Client: The target is the 5'-Nucleotidase C-terminal domain-containing protein from a Flavobacteriales bacterium.
Target sequence: MIKNVIFLLFFIFFTSCKDNSQNYKKQYLNSLIEVNTHEDSLINVFIEPYKTSIESEMNEIISFTKSDLIKNKPVGNLGNFVTNLCLSYAEADICIMNNGGLRSSINKGNITVGMIYELMPFENELVIVELSKIDFFEMLHHIIIEKGGEPISGVKVVATNNEIIDYKPKFNFEKKQKIKILTSDYLADKKEFFKNKEQIKIGIKLRDAIINYCRNNDTIFTKVDDRIKIINDEK
Starting binder sequence: MSEKKKKAIKILQKALQYADRQLDLIEKELQEAADEDENDDDDDDDSDQELLQMYFKLFRAKFIIEAAIEKILSS

Here is the predicted structure of the unmutated complex.
């Protein structure tokens, strides 16, 4: 009875929170506008001498891409680019990210620091989580079956729309091999197959890993490949 | 360090704290929305884009404020 009342109050509170969330968004946006009109005027007086220097830093060219880097499913070259380079920063078996966390594409041509800030505006950090066999297959099922493809590197997977058919390389689960998954701390906190597992901090932000990779690689030519292959299981 | 520089740092630090708090709130909302099914709704696009633009404005302001503080302290 008490649990049912608490659950009902939570459900009513959740619907009120949705309505209050819309009103809160409007009040929140109005509060930001009010602060920006007053505090921006004061802040602009003090920061104006530095704006040109900051704009120069954001416009710094750090690499060049031969192709547009875009999100796509089941595989996109933007996701391939990000997850491939992340594996160069740690001894991990597989890297995963989420497409939703990649906030912009990168057009063919010069890559600037500012473009990477638009791509990854969040302060997410790289972590490693070790997965058992069960959690590893839950991760693959989530990425490929539930999401229809998310950024992944370090493994090739063949699937139907309903099941994982094959993956490579093979891991030795009979010897209790744990699979080292490199990902963002955001995903490590949110995904069920990461729940209650230690996060081994790499000590670098995802955005900084991308910037550093670009500075060390004059030309980027990341392609879509068959790392996730969805086959028609008809016939 | 001059009194004018001390006042400038105090104002910039207050603005930085405000920006940090707002960025954390907006980031939480944007990342939670990105975790939802990407296959979906046009209605969420307008709201999400407004928040994302506000996030970029605040993030840019934070970056400029941090650089200005560092420059003032190192001078």
């Amino acid at each position: 009875m008490i649990k049912n009342v608490i659950f009902l109050l939570f459900f009513i509170f959740f619907t009120s929170c949705k309505d209050n969330s819309q009103n809160y968004k409007k009040q929140y946006l109005n509060s930001l506008i009010e602060v920006n009109t007053h505090e921006d005027s004061l802040i602009n007086v003090f920061i104006e001498p530095y704006k040109t220097s900051i704009e120069s830093e954001m416009n710094e060219i750090i690499s060049f891409t031969k192709s547009d880097l875009i999100k796509n499913k089941p595989v996109g070259n933007l996701g391939n680019f990000v997850t491939n380079l992340c594996l160069s920063y740690a001894e991990a078996d597989i890297c995963i990210m989420n497409n939703g966390g990649l906030r912009s594409s990168i057009n063919k041509g010069n890559i600037t620091v500012g473009m990477i800030y638009e791509l990854m505006p969040f302060e997410n950090e790289l972590v490693i989580v070790e997965l058992s066999k069960i959690d590893f297959f839950e991760m693959l099922h989530h990425i490929i079956i539930e999401k229809g493809g998310e950024p992944i590197s370090g493994v090739k997977v063949v699937a139907t729309n309903n099941e994982i058919i094959d993956y490579k390389p093979k891991f030795n689960f009979e010897k209790k091999q744990k699979i080292k998954i490199l990902t963002s701390d955001y995903l490590a906190d949110k995904k069920e197959f990461f729940k209650n597992k230690e996060q081994i901090k790499i000590g670098i932000k995802l955005r900084d890993a991308i910037i550093n990779y670009c500075r060390n690689n004059d030309t980027i030519f990341t392609k879509v490949d068959d790392r996730i292959k969805i086959i028609n299981d008809e016939k | 360090m001059s009194e004018k520089k001390k006042k400038a740092i105090k104002i910039l630090q207050k603005a930085l704290q405000y920006a940090d708090r707002q960025l954390d709130l907006i980031e939480k909302e944007l990342q939670e929305a990105a975790d939802e099914d990407e296959n979906d709704d046009d209605d969420d696009d307008d709201s999400d884009q407004e928040l994302l633009q506000m996030y970029f404005k605040l993030f840019r302001a934070k970056f400029i404020i941090e650089a200005a503080i560092e420059k003032i302290l190192s001078s």
The structures and binding effects discussed here are plausible, but all are computed predictions, not measurements. Weaker or stronger: the binder with Glu38 to Met in the loop and Phe63 to His in helix 2?

Consultant: Neither; predicted binding is about the same, so the starting design stays the current lead. Binder Glu38 forms a salt bridge with target Lys73 and hydrogen-bonds to the backbone of Gly100, but sits near the like-charged Glu150. Met38 makes no lasting contact. Phe63 rests on target Ile54 and Met58; His63 keeps Ile54 and adds a hydrogen bond to Glu57. The binder also shifts, and its Glu29 loses a salt bridge with target Lys25. Gains and losses may simply offset each other.

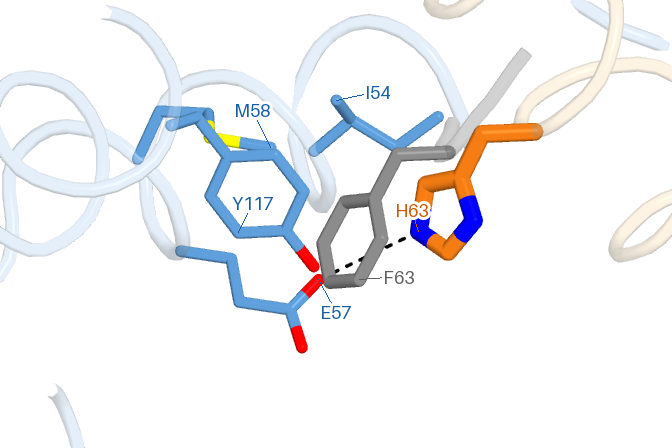
Phe63 to His, with the old side chain in gray, the new one in orange and target residues Ile54, Glu57, Met58 and Tyr117 in blue. Throughout, dashed lines are the polar contacts of just the one model drawn; only those that persist from model to model count as bonds in the text.

Client: Does Glu27 to Gln, in helix 1, improve binding, or is it a liability?

Consultant: It improves predicted binding, and this variant becomes the current lead. Residue 27 packs against target Phe122 before and after. The new Gln side chain also hydrogen-bonds to the backbone of target Glu123. A neutral amide probably suits this spot better than a second acid beside Glu123. Elsewhere, binder Asp35 gains hydrogen bonds to Asn98 and Tyr186 and packs on Lys190, while Asp48 gives up its salt bridge with Arg103. This is a single edit, so the gain belongs to it.

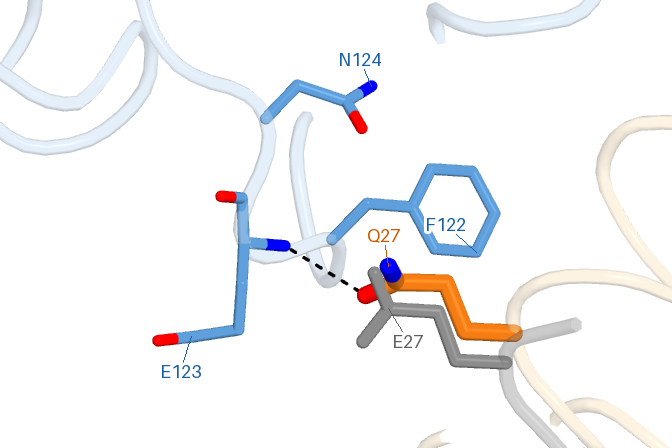
Glu27 to Gln, shown with target residues Phe122, Glu123 and Asn124.

Client: Going by the predictions, is the variant with Tyr18 to Pro in helix 1 and Ala68 to Arg in helix 2 worth synthesizing if my goal is tighter predicted binding?

Consultant: No, it is predicted to bind worse, so neither edit is kept. In the current lead, Tyr18 packs against target Phe13, Ser16 and Leu32, and Ala68 lies on Tyr50. The model cannot place this variant reliably, so there are no new contacts to read. Proline tends to break helices, which is a likely part of the problem, but Arg68 was not tested alone and may contribute.

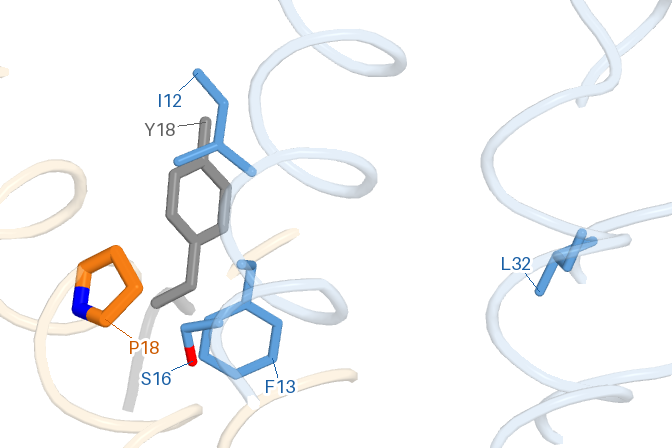
Tyr18 to Pro, shown with target residues Ile12, Phe13, Ser16 and Leu32.

Client: Classify the effect of Arg60 to Thr plus Phe63 to Met, both in helix 2, as increased, decreased or unchanged.

Consultant: Increased, by prediction, and both edits are carried forward. Arg60 only grazes target Glu55, and Thr60 has no lasting contact, so little is given up there. Phe63 packs on Ile54; Met63 covers both Ile54 and Met58. A flexible, nonpolar side chain seems to suit that greasy pair. The pose moves, and binder Asp35 loses its packing on Tyr186 and Lys190. The two edits came together, so the gain can't be assigned to Met63 alone.

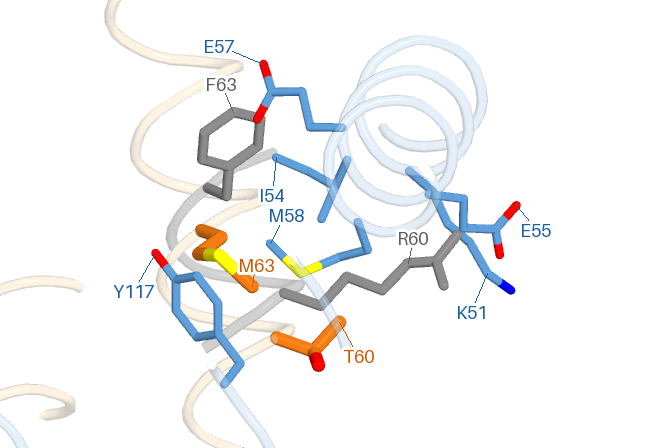
Phe63 to Met and Arg60 to Thr, shown with target residues Lys51, Ile54, Glu55, Glu57, Met58 and Tyr117.

Client: Weaker or stronger: the binder with Ala61 to Leu and Ile64 to Leu, again in helix 2?

Consultant: Stronger, as modelled, and this becomes the current lead. Ile64 packs only on target Lys51, whereas Leu64 reaches Ile47, Tyr50, Lys51 and Ile54. Residue 61 makes only slight contact either way, with Leu32 before and Ile47 after. The pose also resettles: in helix 1, Ala8 and Leu12 now pack on target Phe46, and Ala15 on Ile43. More nonpolar contact is the likely reason, though the share of each edit is unknown.

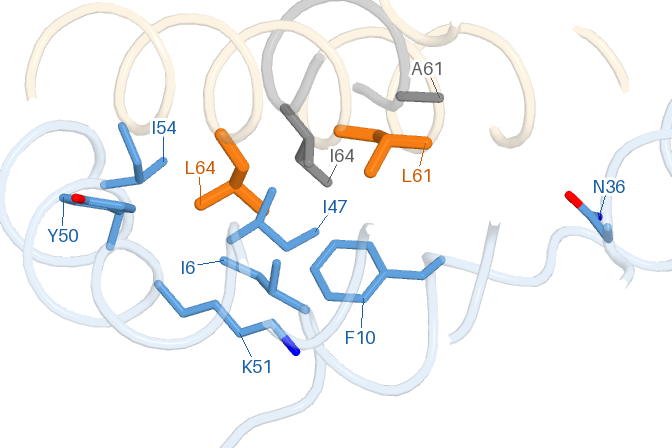
Ile64 to Leu and Ala61 to Leu, shown with target residues Ile6, Phe10, Asn36, Ile47, Tyr50, Lys51 and Ile54.

Client: Does combining Leu12 to Val in helix 1 with Tyr55 to Met and Met63 to Val in helix 2 improve binding, or is it a liability?

Consultant: It's a serious liability: predicted binding is far worse, and the current lead stands. That lead has Leu12 on target Phe46 and Met63 on Ile54, Met58 and Tyr117. Tyr55 packs on Pro121 and Phe122, and its side chain hydrogen-bonds to the backbone of Pro121. The variant has no dependable pose, so what replaces these contacts is unknown. Met55 cannot supply tyrosine's hydroxyl, and both valines are smaller than what they replace. Any of the three could be to blame.

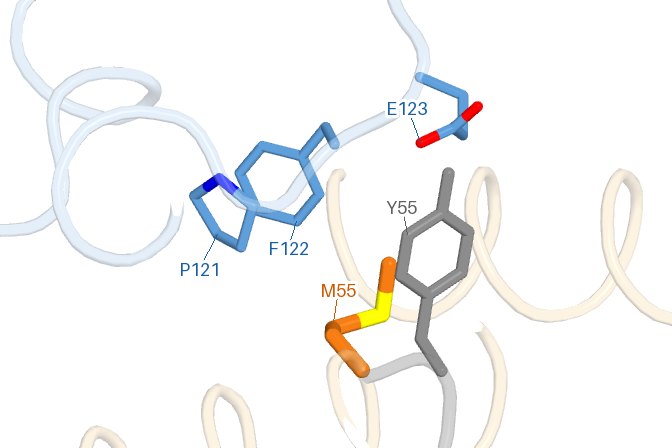
Tyr55 to Met, shown with target residues Pro121, Phe122 and Glu123.

Client: Is the Lys71 to Glu variant, near the end of helix 2, worth synthesizing if my goal is tighter predicted binding?

Consultant: Probably not; predicted binding looks about unchanged, and Lys71 stays in the current lead. Lys71 packs on target Tyr50, and so does Glu71, although the overall pose shifts a little. Here the charge has been reversed with no clear effect, which suggests that the contact with the tyrosine depends little on the sign of the charge.

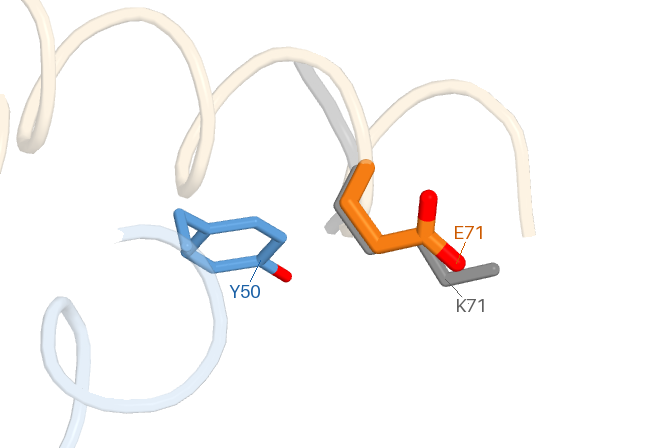
Lys71 to Glu, shown with target residue Tyr50.

Client: Classify the effect of Glu50 to Leu plus Leu52 to Ile, early in helix 2.

Consultant: Decreased, and by a large predicted margin, so neither edit is kept. Glu50 packs on target Phe14, and Leu50 loses that contact. Leu52 lightly touches Arg103 and Pro121; Ile52 packs more firmly on Arg103. As the pose shifts, binder Phe56 gains Tyr117 while Phe59 loses Arg207. These modest exchanges don't explain so large a drop, and the pair can't be separated.

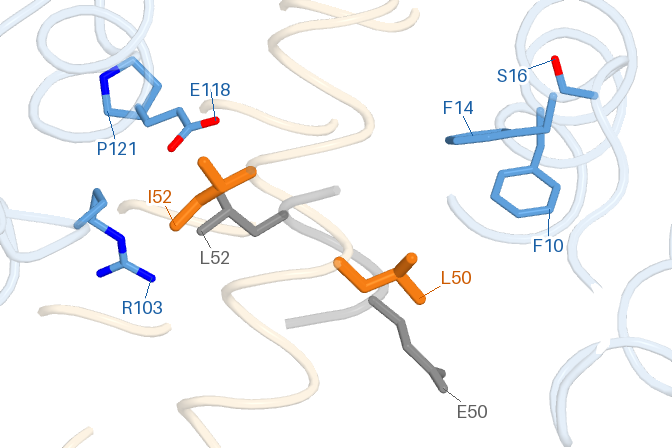
Glu50 to Leu and Leu52 to Ile, shown with target residues Phe10, Phe14, Ser16, Arg103, Glu118 and Pro121.

Client: Weaker or stronger: the binder with Ala34 to Arg in helix 1 and Tyr55 to Val in helix 2?

Consultant: Neither; predicted binding is about the same, and the current lead is retained. Ala34 packs on target Gly100. Arg34 also packs on Arg103, but brings a like charge close to it. Val55 barely meets Pro121, losing tyrosine's contact with Phe122 and its hydrogen bond to the Pro121 backbone. Meanwhile Gln27 switches its hydrogen bond from the backbone of Glu123 to that of Pro121, the backbone of Leu30 hydrogen-bonds to Arg103, and Leu52 packs on Arg103. Those gains may be offsetting the loss of Tyr55.

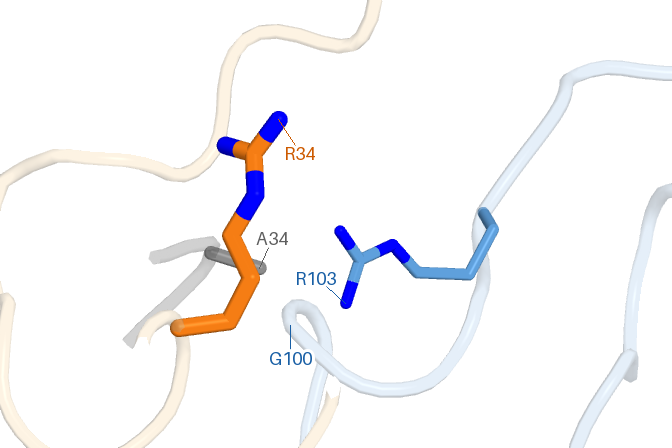
Ala34 to Arg, shown with target residues Gly100 and Arg103.

Client: Does Gln27 to Thr with Asp35 to Gly, both in helix 1, improve binding, or is it a liability?

Consultant: It's a liability by prediction, and both original residues stay. Thr27 still packs on target Phe122 but loses the hydrogen bond to the backbone of Glu123. Asp35 has a salt bridge with Lys191, a hydrogen bond to and packing on Tyr186, and a backbone hydrogen bond to Lys147. Gly35 merely brushes Lys147. Glycine has no charged side chain to offer the lysines, a plausible cause, but Thr27 may share in the loss. Phe56 also gains Tyr117 as Phe59 loses Arg207.

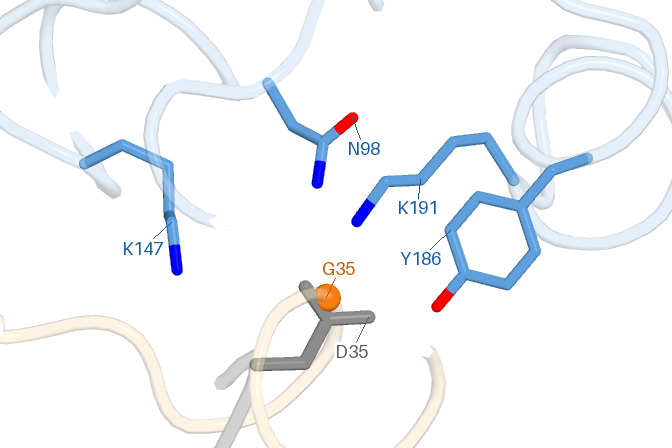
Asp35 to Gly, shown with target residues Asn98, Lys147, Tyr186 and Lys191.

Client: On these predictions, is the variant with Glu32 to Lys in helix 1 and Glu50 to Met in helix 2 worth synthesizing if my goal is tighter predicted binding?

Consultant: No, the model expects weaker binding, and the variant is set aside. Residue 32 lightly touches target Tyr186 and Lys190 as either Glu or Lys. Met50 loses the packing of Glu50 on Phe14, just as Leu50 did. Placing a positive charge near Lys190 is a reasonable suspect, but the loss at position 50 is equally open to blame. The pose shifts too, with Phe56 gaining Tyr117 and Phe59 losing Arg207.

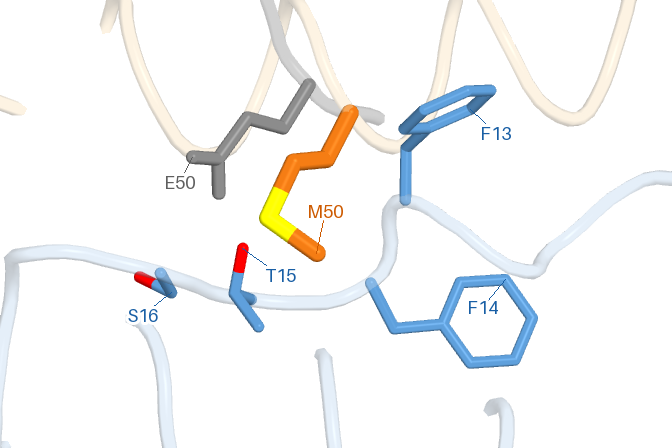
Glu50 to Met, shown with target residues Phe13, Phe14, Thr15 and Ser16.

Client: Classify the effect of Phe56 to His plus Ala67 to Glu, both in helix 2.

Consultant: Increased, by prediction, so this variant becomes the current lead. Phe56 makes only slight contact with target Tyr117, while His56 packs on Pro121. Residue 67 lies against Tyr50 as either Ala or Glu. With the shift in pose, binder Glu38 now packs on Lys147, and Phe59 loses Arg207. The smaller, more polar ring of His may suit the site by Pro121, but Glu67 arrived with it and could matter as well.

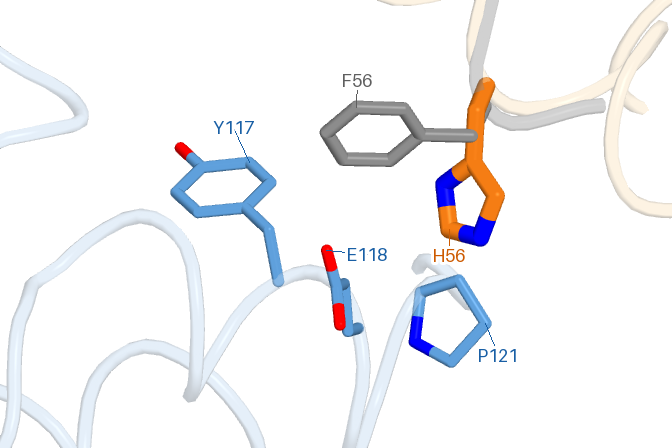
Phe56 to His, shown with target residues Tyr117, Glu118 and Pro121.

Client: Weaker or stronger: the binder with Glu36 to Pro in the loop and Ala68 to Gly in helix 2?

Consultant: Weaker, and by a wide predicted margin; the current lead is unchanged. Glu36 has no lasting target contact, and Ala68 packs on target Tyr50. The variant's pose is too uncertain to show what follows. Proline restricts the backbone and glycine loosens a helix, so damage to the binder's own fold is a fair guess. Which edit does more harm is unknown.

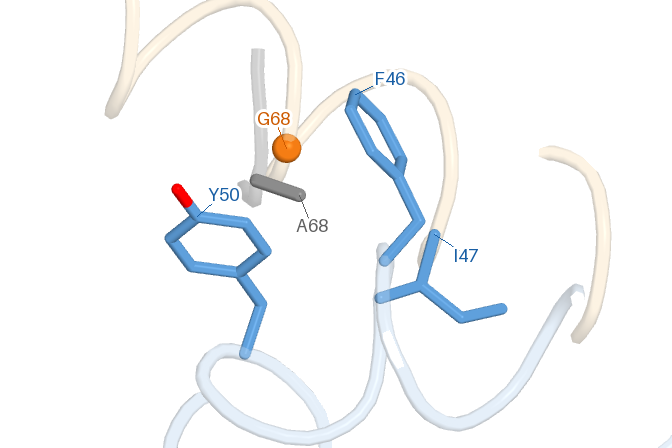
Ala68 to Gly, shown with target residues Phe46, Ile47 and Tyr50.

Client: Does Leu64 to Val with Ala68 to Gln, on helix 2, improve binding, or is it a liability?

Consultant: It's a liability in the predictions, and neither edit is adopted. Leu64 packs on target Ile47, Tyr50, Lys51 and Ile54; Val64 reaches only Phe46 and Tyr50. Gln68 exchanges packing on Tyr50 for a hydrogen bond to it. The shifted pose gains a salt bridge from Lys57 to Asp40 and packing of Tyr18 on Phe13. It loses the contacts of Ala8 and Leu12 with Phe46 and the salt bridge of Lys14 with Glu39, and Asp35 moves near the like-charged Glu150. Valine's smaller size probably costs contact, though Gln68 may contribute.

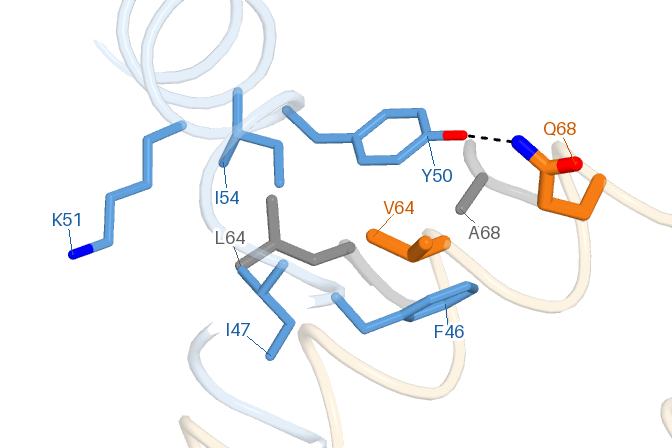
Leu64 to Val and Ala68 to Gln, shown with target residues Phe46, Ile47, Tyr50, Lys51 and Ile54.

Client: Is the variant with Ile11 to Leu, Tyr18 to Arg and Glu32 to Asp, all in helix 1, worth synthesizing if my goal is tighter predicted binding?

Consultant: Yes, likely worth it: predicted binding improves, and all three edits enter the current lead. Ile11 packs on target Ile43 and Phe46; Leu11 adds Glu39 and Leu42. Residue 18 contributes little, with Tyr grazing Leu32 and Arg grazing Val35. Asp32 turns a light touch into a salt bridge with Lys190 and hydrogen bonds to Tyr186 from both side chain and backbone. Asp48 also gains a salt bridge with Lys25, while Glu38 loses its own with Lys147. An acid facing Lys190 makes sense, but the three edits aren't separated.

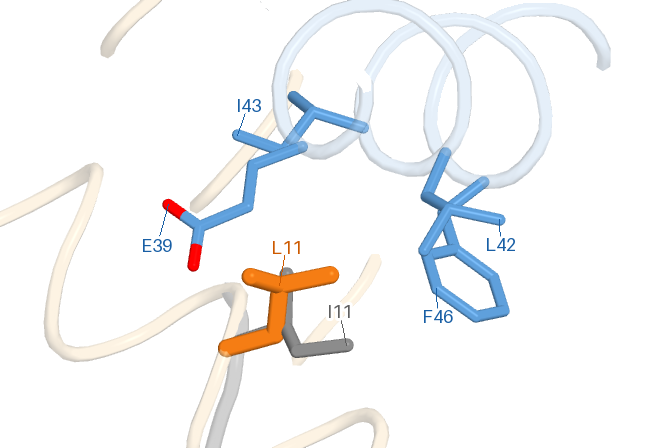
Ile11 to Leu, shown with target residues Glu39, Leu42, Ile43 and Phe46.

Client: Classify the effect of Leu52 to Asn, in helix 2.

Consultant: Decreased, by prediction, so Leu52 stays. Leu52 only skims target Arg103 and Pro121, whereas Asn52 hydrogen-bonds to Arg103. As the pose shifts, however, Asp48 loses its salt bridge with Lys25 and His56 its packing on Pro121. Like charges also draw close, Lys62 to target Lys205 and Glu67 to target Glu57. The new hydrogen bond apparently doesn't repay those costs. As a lone edit, it bears the result itself.

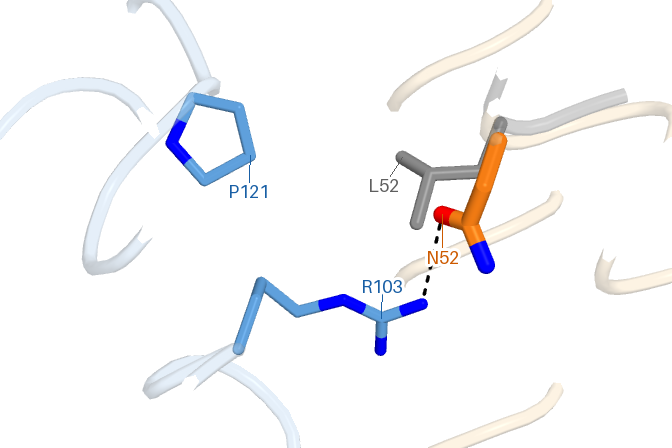
Leu52 to Asn, shown with target residues Arg103 and Pro121.

Client: Weaker or stronger: the binder with Ala15 to Val and Gln31 to Ser in helix 1, and Leu58 to Tyr in helix 2?

Consultant: Weaker, with a large predicted drop, so none of the three is kept. Gln31 packs on target Phe122 and Tyr186, and hydrogen-bonds to Asn124 through its side chain and to Tyr186 through its backbone. Ser31 keeps only packing on Tyr186. Val15 still packs on Ile43, and Tyr58 gains Asn36. Nearby, Gln27 loses its hydrogen bond to the Glu123 backbone, and Asp32 its backbone hydrogen bond to Tyr186. Serine is probably too short to replace Gln31, but the other two edits can't be cleared.

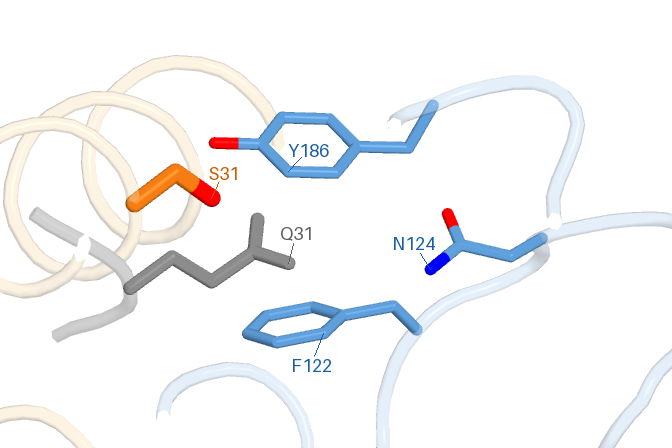
Gln31 to Ser, shown with target residues Phe122, Asn124 and Tyr186.

Client: Does Ile26 to Val in helix 1 with Asp40 to Glu in the loop improve binding, or is it a liability?

Consultant: It's a liability by prediction, and the current lead holds. Ile26 packs on target Tyr28, a contact the smaller Val26 loses. Residue 40 has no lasting contact as either acid. Met54 also comes away from Leu29, while Glu38 regains a salt bridge with Lys73 but sits near Glu150. The lost nonpolar contact is a likely cause, though Glu40 wasn't tested separately.

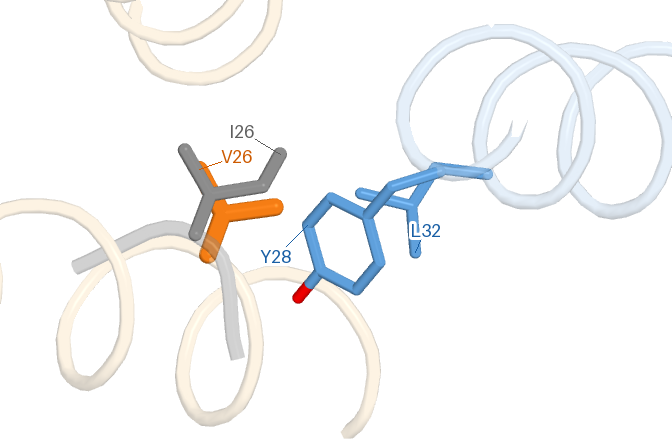
Ile26 to Val, shown with target residues Tyr28 and Leu32.

Client: Which design finishes as the best, and what does this target want from a binder?

Consultant: The best is the variant that brought in Leu11, Arg18 and Asp32, on top of Gln27, His56, Thr60, Leu61, Met63, Leu64 and Glu67. Its predicted binding is far better than the starting design's.
Final binder sequence: MSEKKKKAIKLLQKALQRADRQLDLIQKELQDAADEDENDDDDDDDSDQELLQMYHKLFTLKMLIEEAIEKILSS

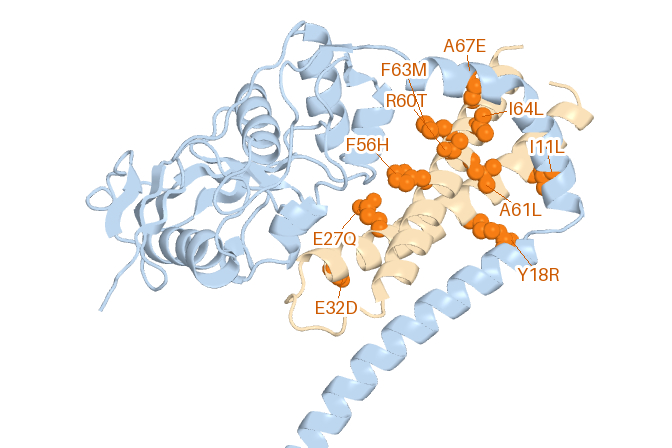
The whole final complex, with the target in pale blue, the binder in pale orange and the side chains that differ from the start as orange spheres.

Consultant: The predictions favor three kinds of chemistry. First, nonpolar side chains for the target's greasy helices: Leu11, Leu12 and Ala15 against Ile43 and Phe46, Ile26 on Tyr28, and Met63 and Leu64 around Ile47, Ile54 and Met58. Trimming to valine at 12, 26, 63 or 64 went with weaker predictions, always alongside other edits.

Second, hydrogen-bonding side chains around Phe122: Gln27, backed by a lone edit, and Gln31, whose serine variant carried other edits. Tyr55 also fits here, but less certainly, since Val55 came out neutral alongside Arg34.

Third, acids at 32 and 35, facing Tyr186, Lys190 and Lys191. Lysine at 32 and glycine at 35 both coincided with predicted losses.

Keep Leu52, where the lone change to Asn hurt the prediction, and preferably Glu50 and Ala68, where every replacement tried came with a loss, though never alone. Position 71 tolerates either charge. Avoid proline at 18 or 36, where both variants lost a reliable pose, and don't chase one new hydrogen bond if it disturbs the contacts around it.